Side-chain edits in a nanobody modeled against a DUF2383 domain-containing protein

The target was a DUF2383 domain-containing protein from Alphaproteobacteria.

Target sequence: MVTTVGTENSTEKLIENCILLEHDAIAAYETVIDRLESTEFRARLRDFRDDHLSHLDALKAIAGEHGVAVPESGDAKEMMTTGKIKLADFVGDDGTILRAMTTNEADTVSAYEHAVANDNLPAAMRPMVESALADERRHKDWMERNSTRG

Starting nanobody, numbered sequentially along the chain: QVKLEESGGGLVQAGGSLRLSCAASERTFNTSAVAWFRQAPGAEREFVAVIGGLEDSTYYADSVKGRFTISRDNAKVTVYLQMNNLKREDTAVYFCAVRPFFFWFVSEDRYDYWGQGTQVTVSS

A model of the two together, with the target as the first chain:
């Protein structure tokens, strides 16, 4: 499966959708970190979440420079607030969590791969996109390696 | 390249039931959010139901809540929509949509992969 994020036909939409992507990624991390049993995995995922927070901050600065409205929250936050995502019923091990997070990180890798190749990418945004892509590849690789450990 | 194959549509009398299936070829489907949308003639496509990729959390549009049930069978790489007590208002083309992310959304623009649709027609 291949995301369409990063393929936008306008600079404004590209920036907006990358911001939404990072909001979604951060929400996913915040959902699962405290459910991990391994203290090593919790610490590592906190580090990866902090990378996403840094990406979000850079994107917000770029949005300000381009006059793009910054999305304050997405549908995921609404669903969490209304209790429509019931995390208390989760029954699964650390491997299950890391496999689900691998799916999410593969999504962000694809999005930033598209963004790096997008003619609508602002020159000022390129360094953060390249850095974010490197971060997302590192996150994905780590999760894949550790999702098969018992 | 993921193929989504919808099935189970057809003609049914009001009050009847149908079960729609959405089958995929890739195991990432099993950790992805999967939603059903529908579009009646001349209307905008609307959200019906969604199941998440982690914990199989579900959410339903108010118009179908209590009548429709979404479920997942990871062994068959398939998601189902059980539709009970069907009404004429449920007549539409039903689409399966996938986001390769375990969180789910009600907005159709968050879904990257779409099936070609299956017709459901509810008669009196």
């Amino acid at each position: 499966m291949v995301t369409t994020v990063g393929t936008e036909n306008s600079t404004e939409k590209l920036i907006e959708n990358c911001i939404l992507l990072e909001h979604d990624a951060i929400a996913a991390y915040e959902t699962v970190i405290d459910r991990l049993e391994s203290t090593e995995f919790r610490a590592r995922l906190r580090d990866f979440r902090d990378d996403h927070l840094s990406h979000l901050d850079a994107l917000k600065a770029i949005a300000g420079e381009h006059g793009v409205a910054v999305p304050e929250s997405g549908d995921a936050k609404e669903m969490m607030t209304t209790g429509k995502i019931k995390l208390a019923d989760f029954v699964g091990d650390d491997g299950t969590i890391l496999r689900a997070m691998t799916t999410n990180e593969a999504d962000t890798v694809s999005a930033y791969e598209h963004a790096v190749a997008n003619d609508n990418l602002p020159a000022a945004m390129r360094p953060m996109v390249e850095s974010a892509l490197a971060d997302e590849r590192r996150h994905k690789d780590w999760m894949e390696r550790n999702s098969t450990r018992g | 390249q993921v193929k989504l194959e919808e099935s189970g549509g057809g003609l049914v009398q009001a009050g009847g039931s149908l079960r729609l299936s959405c089958a995929a070829s890739e195991r990432t489907f099993n950790t992805s959010a999967v939603a059903w949308f529908r579009q009646a003639p001349g209307a905008e496509r609307e959200f019906v139901a969604v199941i998440g990729g982690l914990e199989d959390s579900t959410y339903y549009a108010d118009s179908v809540k209590g009548r429709f049930t979404i479920s997942r069978d990871n062994a068959k790489v398939t998601v189902y929509l059980q539709m009970n007590n069907l009404k004429r208002e449920d007549t539409a083309v039903y689409f399966c949509a996938v986001r390769p992310f375990f969180f789910w959304f009600v907005s159709e623009d968050r879904y990257d992969y779409w099936g070609q649709g299956t017709q459901v027609t509810v008669s009196s």

All structures and effects on binding were computed, and none was tested experimentally.

The likely effect of the first candidate, S57E+F105S, was stronger binding than in the starting design. In CDR2, S57 had lacked a stable contact, whereas E57 lay against target L87. In CDR3, F105 had covered target D24, D75 and A76, and serine retained only D75. A small polar residue may have suited this acidic patch, although the edits were not tested separately. Both were carried forward.

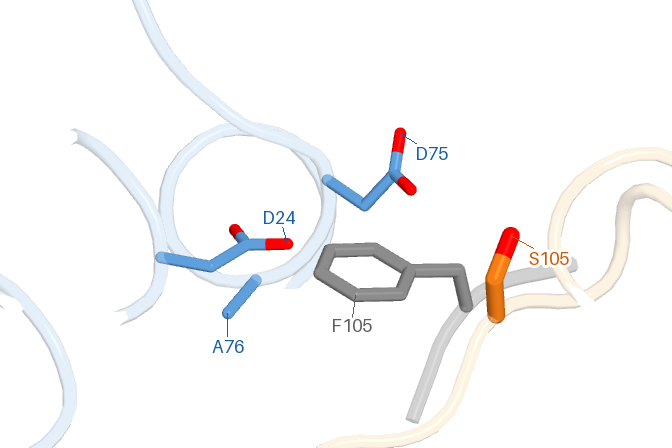
F105S beside target D24, D75 and A76, with the old side chain in gray, the new one in orange and target residues in blue. Dashes in these pictures mark polar contacts in a single prediction; some don't hold up in repeat predictions, and the text doesn't count them.

Modeling placed S32F+E55V below the running best. In CDR1, F32 pressed against target M1 and T103, which serine had only grazed. In CDR2, V55 still met target F90 but could not replace the glutamate's hydrogen bond to its backbone, and binder T31 lost target A100. Either edit could have been responsible, and neither was kept.

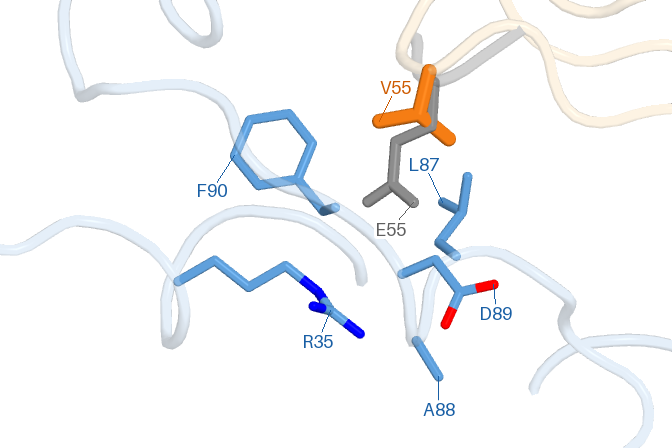
E55V with target R35, L87, A88, D89 and F90.

The V98A+F102L candidate was predicted to bind far worse and gave no reliable model of the complex. In CDR3, V98 had touched target M1, while F102 had rested against target A28, A100, M101 and N104, with a backbone hydrogen bond to N104. The smaller side chains may have underfilled either site. The pair was discarded.

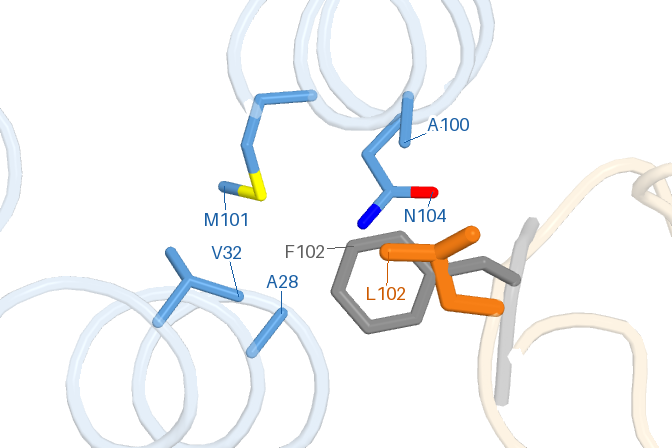
F102L with target A28, V32, A100, M101 and N104.

Introducing S105Q+Y113W in CDR3 brought a decline in predicted binding. Glutamine exchanged the serine's close fit against target D75 for glancing contacts, while W113 preserved the tyrosine's contacts with target M1 and V2. Binder F101 and F103 lost target L21 and A76, respectively, suggesting that the added bulk had shifted the loop. The running best was unchanged.

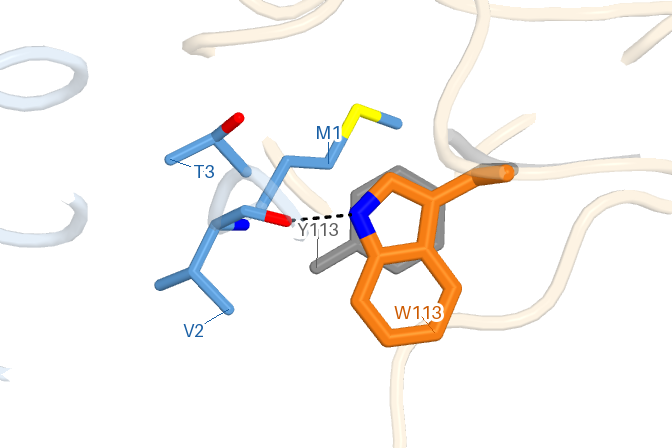
Y113W with target M1, V2 and T3.

In the R110M candidate, the modeled interaction was greatly weakened, and no binding position could be assigned with confidence. This CDR3 arginine had formed salt bridges with target D24 and D75. Methionine is also long and flexible but uncharged, so the positive charge was probably what mattered. Arginine was retained.

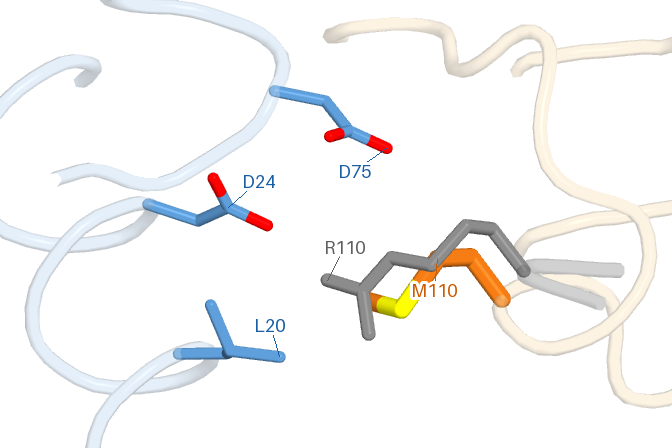
R110M with target L20, D24 and D75.

Y113F appeared to leave predicted binding about the same. Phenylalanine still lay against target M1 and V2, although the hydrogen bond to the V2 backbone disappeared, as did that from binder E55 to target F90. The tyrosine hydroxyl therefore seemed dispensable, but the edit offered no gain and was not adopted.

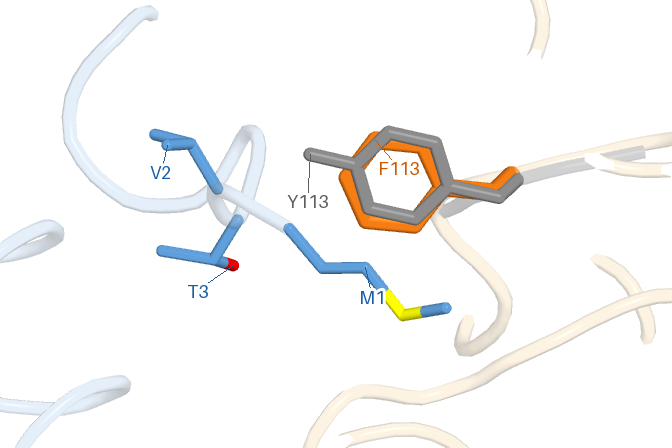
Y113F with target M1, V2 and T3.

The expected effect of S107Y was stronger binding. This CDR3 serine had made no lasting contact, whereas tyrosine packed against target E78 and hydrogen-bonded to it, plausibly because its ring carried a hydroxyl far enough to reach the carboxylate. Binder F103 also gained target M80 and L87 while losing A27, and the hydrogen bond from binder E55 moved to the backbone of target A88. S107Y joined the running best.

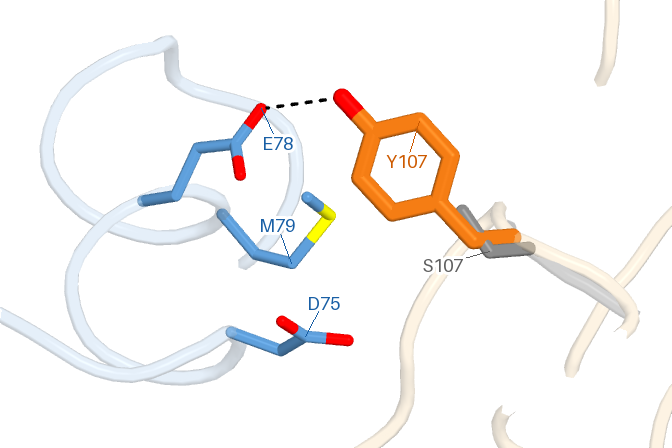
S107Y with target D75, E78 and M79.

The calculations put R99H far below the running best and yielded no dependable arrangement of the two proteins. R99, in CDR3, had formed a salt bridge with target D24. Histidine is shorter and mostly uncharged at neutral pH, so it probably could not sustain that pairing. The edit was dropped.

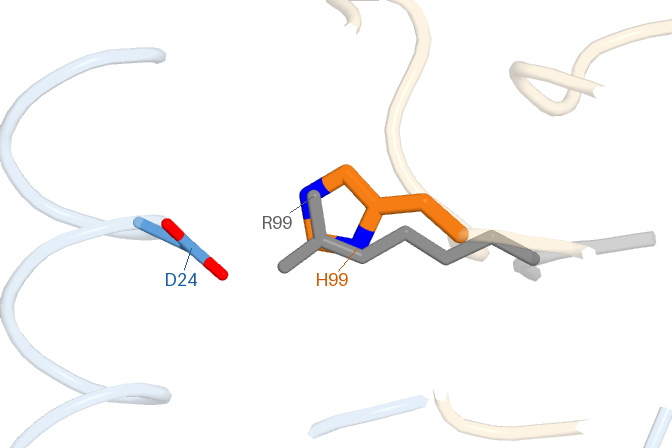
R99H with target D24.

The S32T candidate was judged roughly equivalent in predicted binding. Like serine, threonine only brushed target M1 and T103, and the loss of contact between binder F101 and target D107 had little apparent cost. This peripheral position seemed to tolerate an extra methyl group without benefiting from it, and serine stayed.

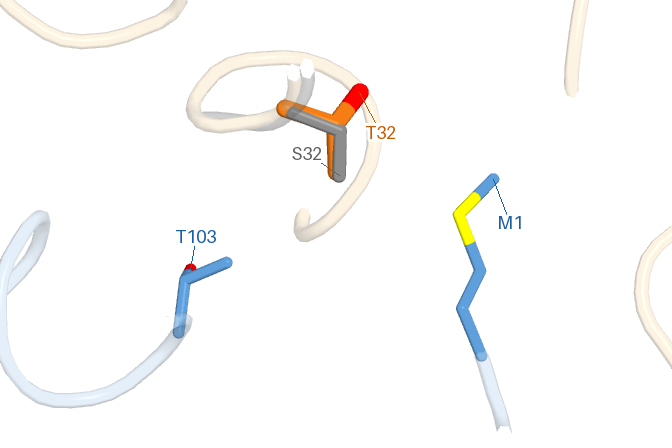
S32T with target M1 and T103.

Y113S produced a large decline in computed binding and was set aside. Serine scarcely reached target M1 and lost both the packing and the hydrogen bond at target V2. Binder F103 and Y107 also lost target I85 and E78, respectively. Since phenylalanine had been tolerated, the aromatic ring appeared to be the important feature, perhaps bracing CDR3 against the target's N-terminus.

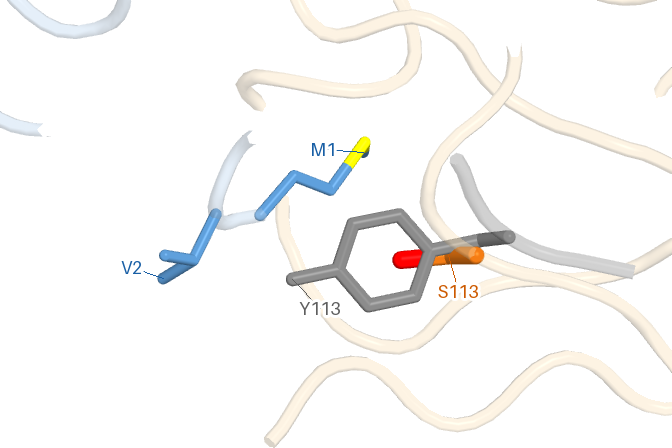
Y113S with target M1 and V2.

With V98T+F103P, the predicted interaction was much weaker, and no credible complex emerged. V98 had contacted target M1, and F103, in CDR3, had occupied a largely nonpolar site formed by target A28, T31, A76, M80, I85 and L87. Proline would fill little of that site and constrain the backbone, while threonine would add polarity beside M1. Their effects could not be separated, and neither was kept.

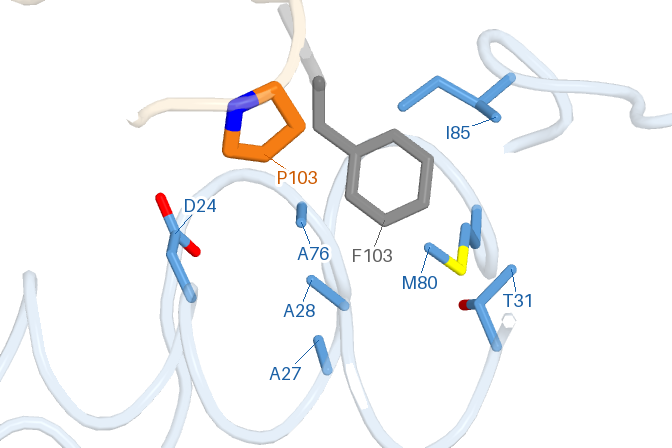
F103P, with the variant laid onto the earlier design's pose, beside target D24, A27, A28, T31, A76, M80 and I85.

G53D appeared to impair modeled binding severely, leaving the nanobody's placement uncertain. This CDR2 glycine had made only marginal contact with target A100, so lost contacts did not explain the result. Aspartate may have introduced charge and bulk into a tight space, or disfavored a backbone shape available to glycine. Glycine was retained.

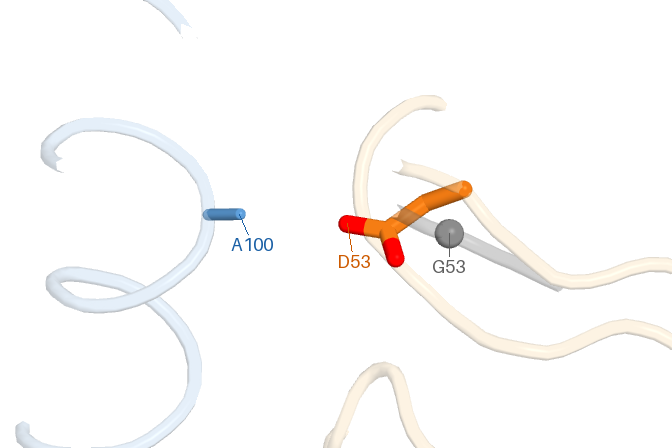
G53D with target A100.

The likely effect of F102Y was far weaker binding, with no trustworthy model of the bound state. The phenylalanine had fitted against target A28, A100, M101 and N104. Tyrosine adds only a hydroxyl, which suggested that this mostly nonpolar site lacked either room or a hydrogen-bonding partner for it. The edit was not carried forward.

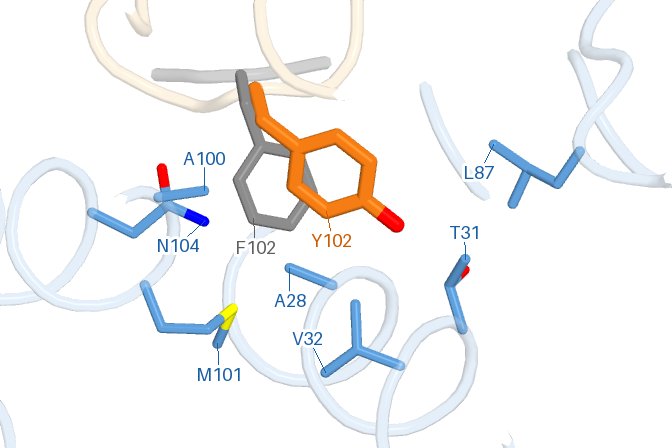
F102Y with target A28, T31, V32, L87, A100, M101 and N104.

Modeling ranked Y107W+D112E far below the running best. W107 lost the tyrosine's hold on target E78 and only skimmed target D75. In CDR3, D112 had packed against target T3 and T4 and hydrogen-bonded to T4. The longer glutamate touched target V2 and T4 without those bonds and lay near the like charge of target D107. Binder V2, E26 and F29 also lost target M1. With both sites disturbed, the cost could not be apportioned, and the pair was discarded.

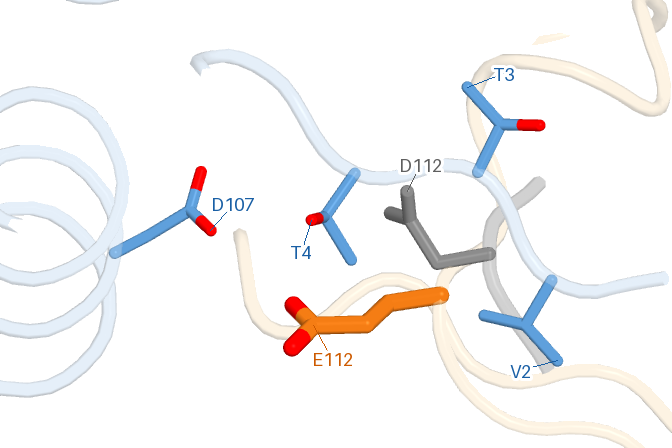
D112E with target V2, T3, T4 and D107.

The F103L candidate was predicted to bind much worse and was dropped. Leucine reached only target A27 and A28, giving up the ring's contacts with target T31, A76, M80, I85 and L87. Binder L54, E55 and E57 in CDR2 also lost contacts. Hydrophobicity alone thus seemed insufficient, and the site probably required the breadth of an aromatic ring.

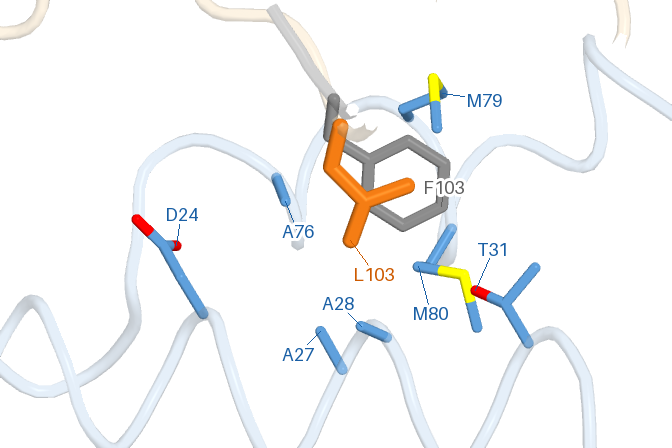
F103L with target D24, A27, A28, T31, A76, M79 and M80.

Introducing D112G lowered predicted binding. Glycine lost the aspartate's hydrogen bonds to target T4 and remained only loosely near target V2 and T4. Binder V2, E26 and F29 again lost target M1. Together with the glutamate-containing candidate, this suggested that the short carboxylate side chain helped hold the target's N-terminus in place. Aspartate stayed.

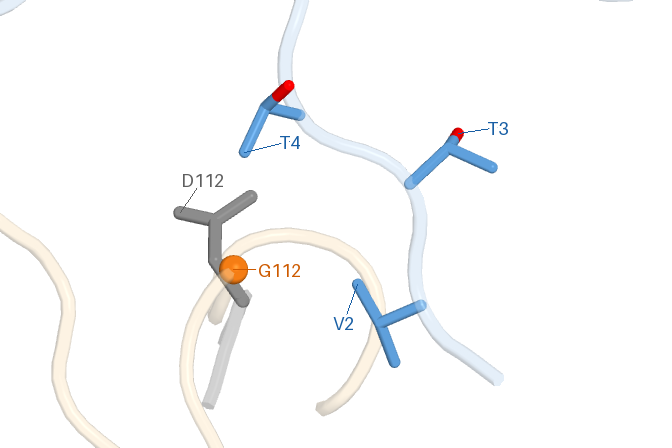
D112G with target V2, T3 and T4.

In the W104F candidate, the modeled interaction was strengthened. In the running best, this CDR3 tryptophan had packed only against target I85, whereas phenylalanine also met target M79 and K84. The smaller ring may have settled more easily among these side chains. In CDR2, binder L54 and E55 gained target V91, although E55 lost its packing on target F90 and a salt bridge with target R35. The edit was kept.

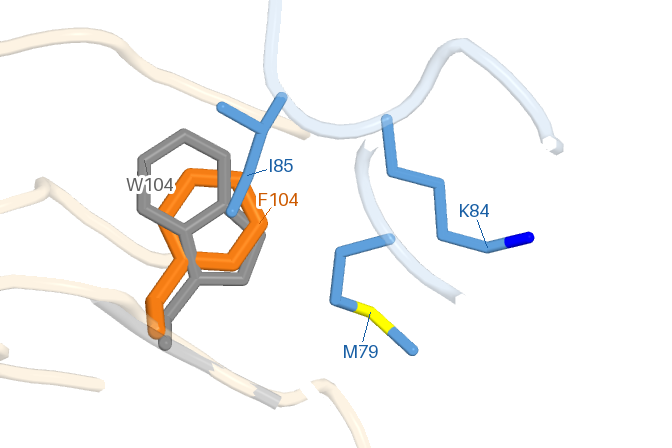
W104F with target M79, K84 and I85.

The overall best design carried S57E+W104F+F105S+S107Y. It was predicted to bind far better than the starting nanobody, and its interface was modeled with confidence.

Final sequence: QVKLEESGGGLVQAGGSLRLSCAASERTFNTSAVAWFRQAPGAEREFVAVIGGLEDETYYADSVKGRFTISRDNAKVTVYLQMNNLKREDTAVYFCAVRPFFFFSVYEDRYDYWGQGTQVTVSS

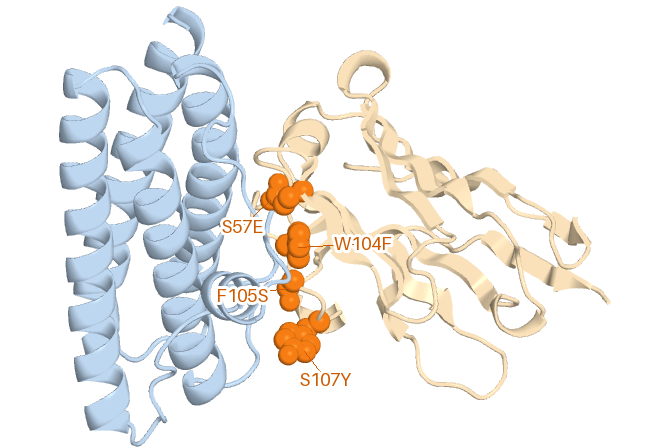
The final complex, with the target in pale blue, the binder in pale orange and the side chains that differ from the start as orange spheres.

The predictions favored an interface carried mainly by a run of phenylalanines in CDR3. Binder F102 lay against target A28, A100 and M101, F103 against target T31, A76, M80 and I85, and F104 against target M79, K84 and I85. Binder F101 lay alongside but was never varied. At the acidic patch, the models favored arginines at binder positions 99 and 110, facing target D24 and D75, and tyrosine at 107 for target E78. Serine at binder position 105 and glutamate at 57 were supported only as a pair. The target's N-terminus was best matched by aspartate at binder position 112 and tyrosine or phenylalanine at 113.

The predictions disfavored removing either arginine's charge, adding a hydroxyl to binder F102, and replacing the ring at 103 or 113 with a smaller side chain. They also argued against losing the aspartate at binder position 112 or placing one at 53.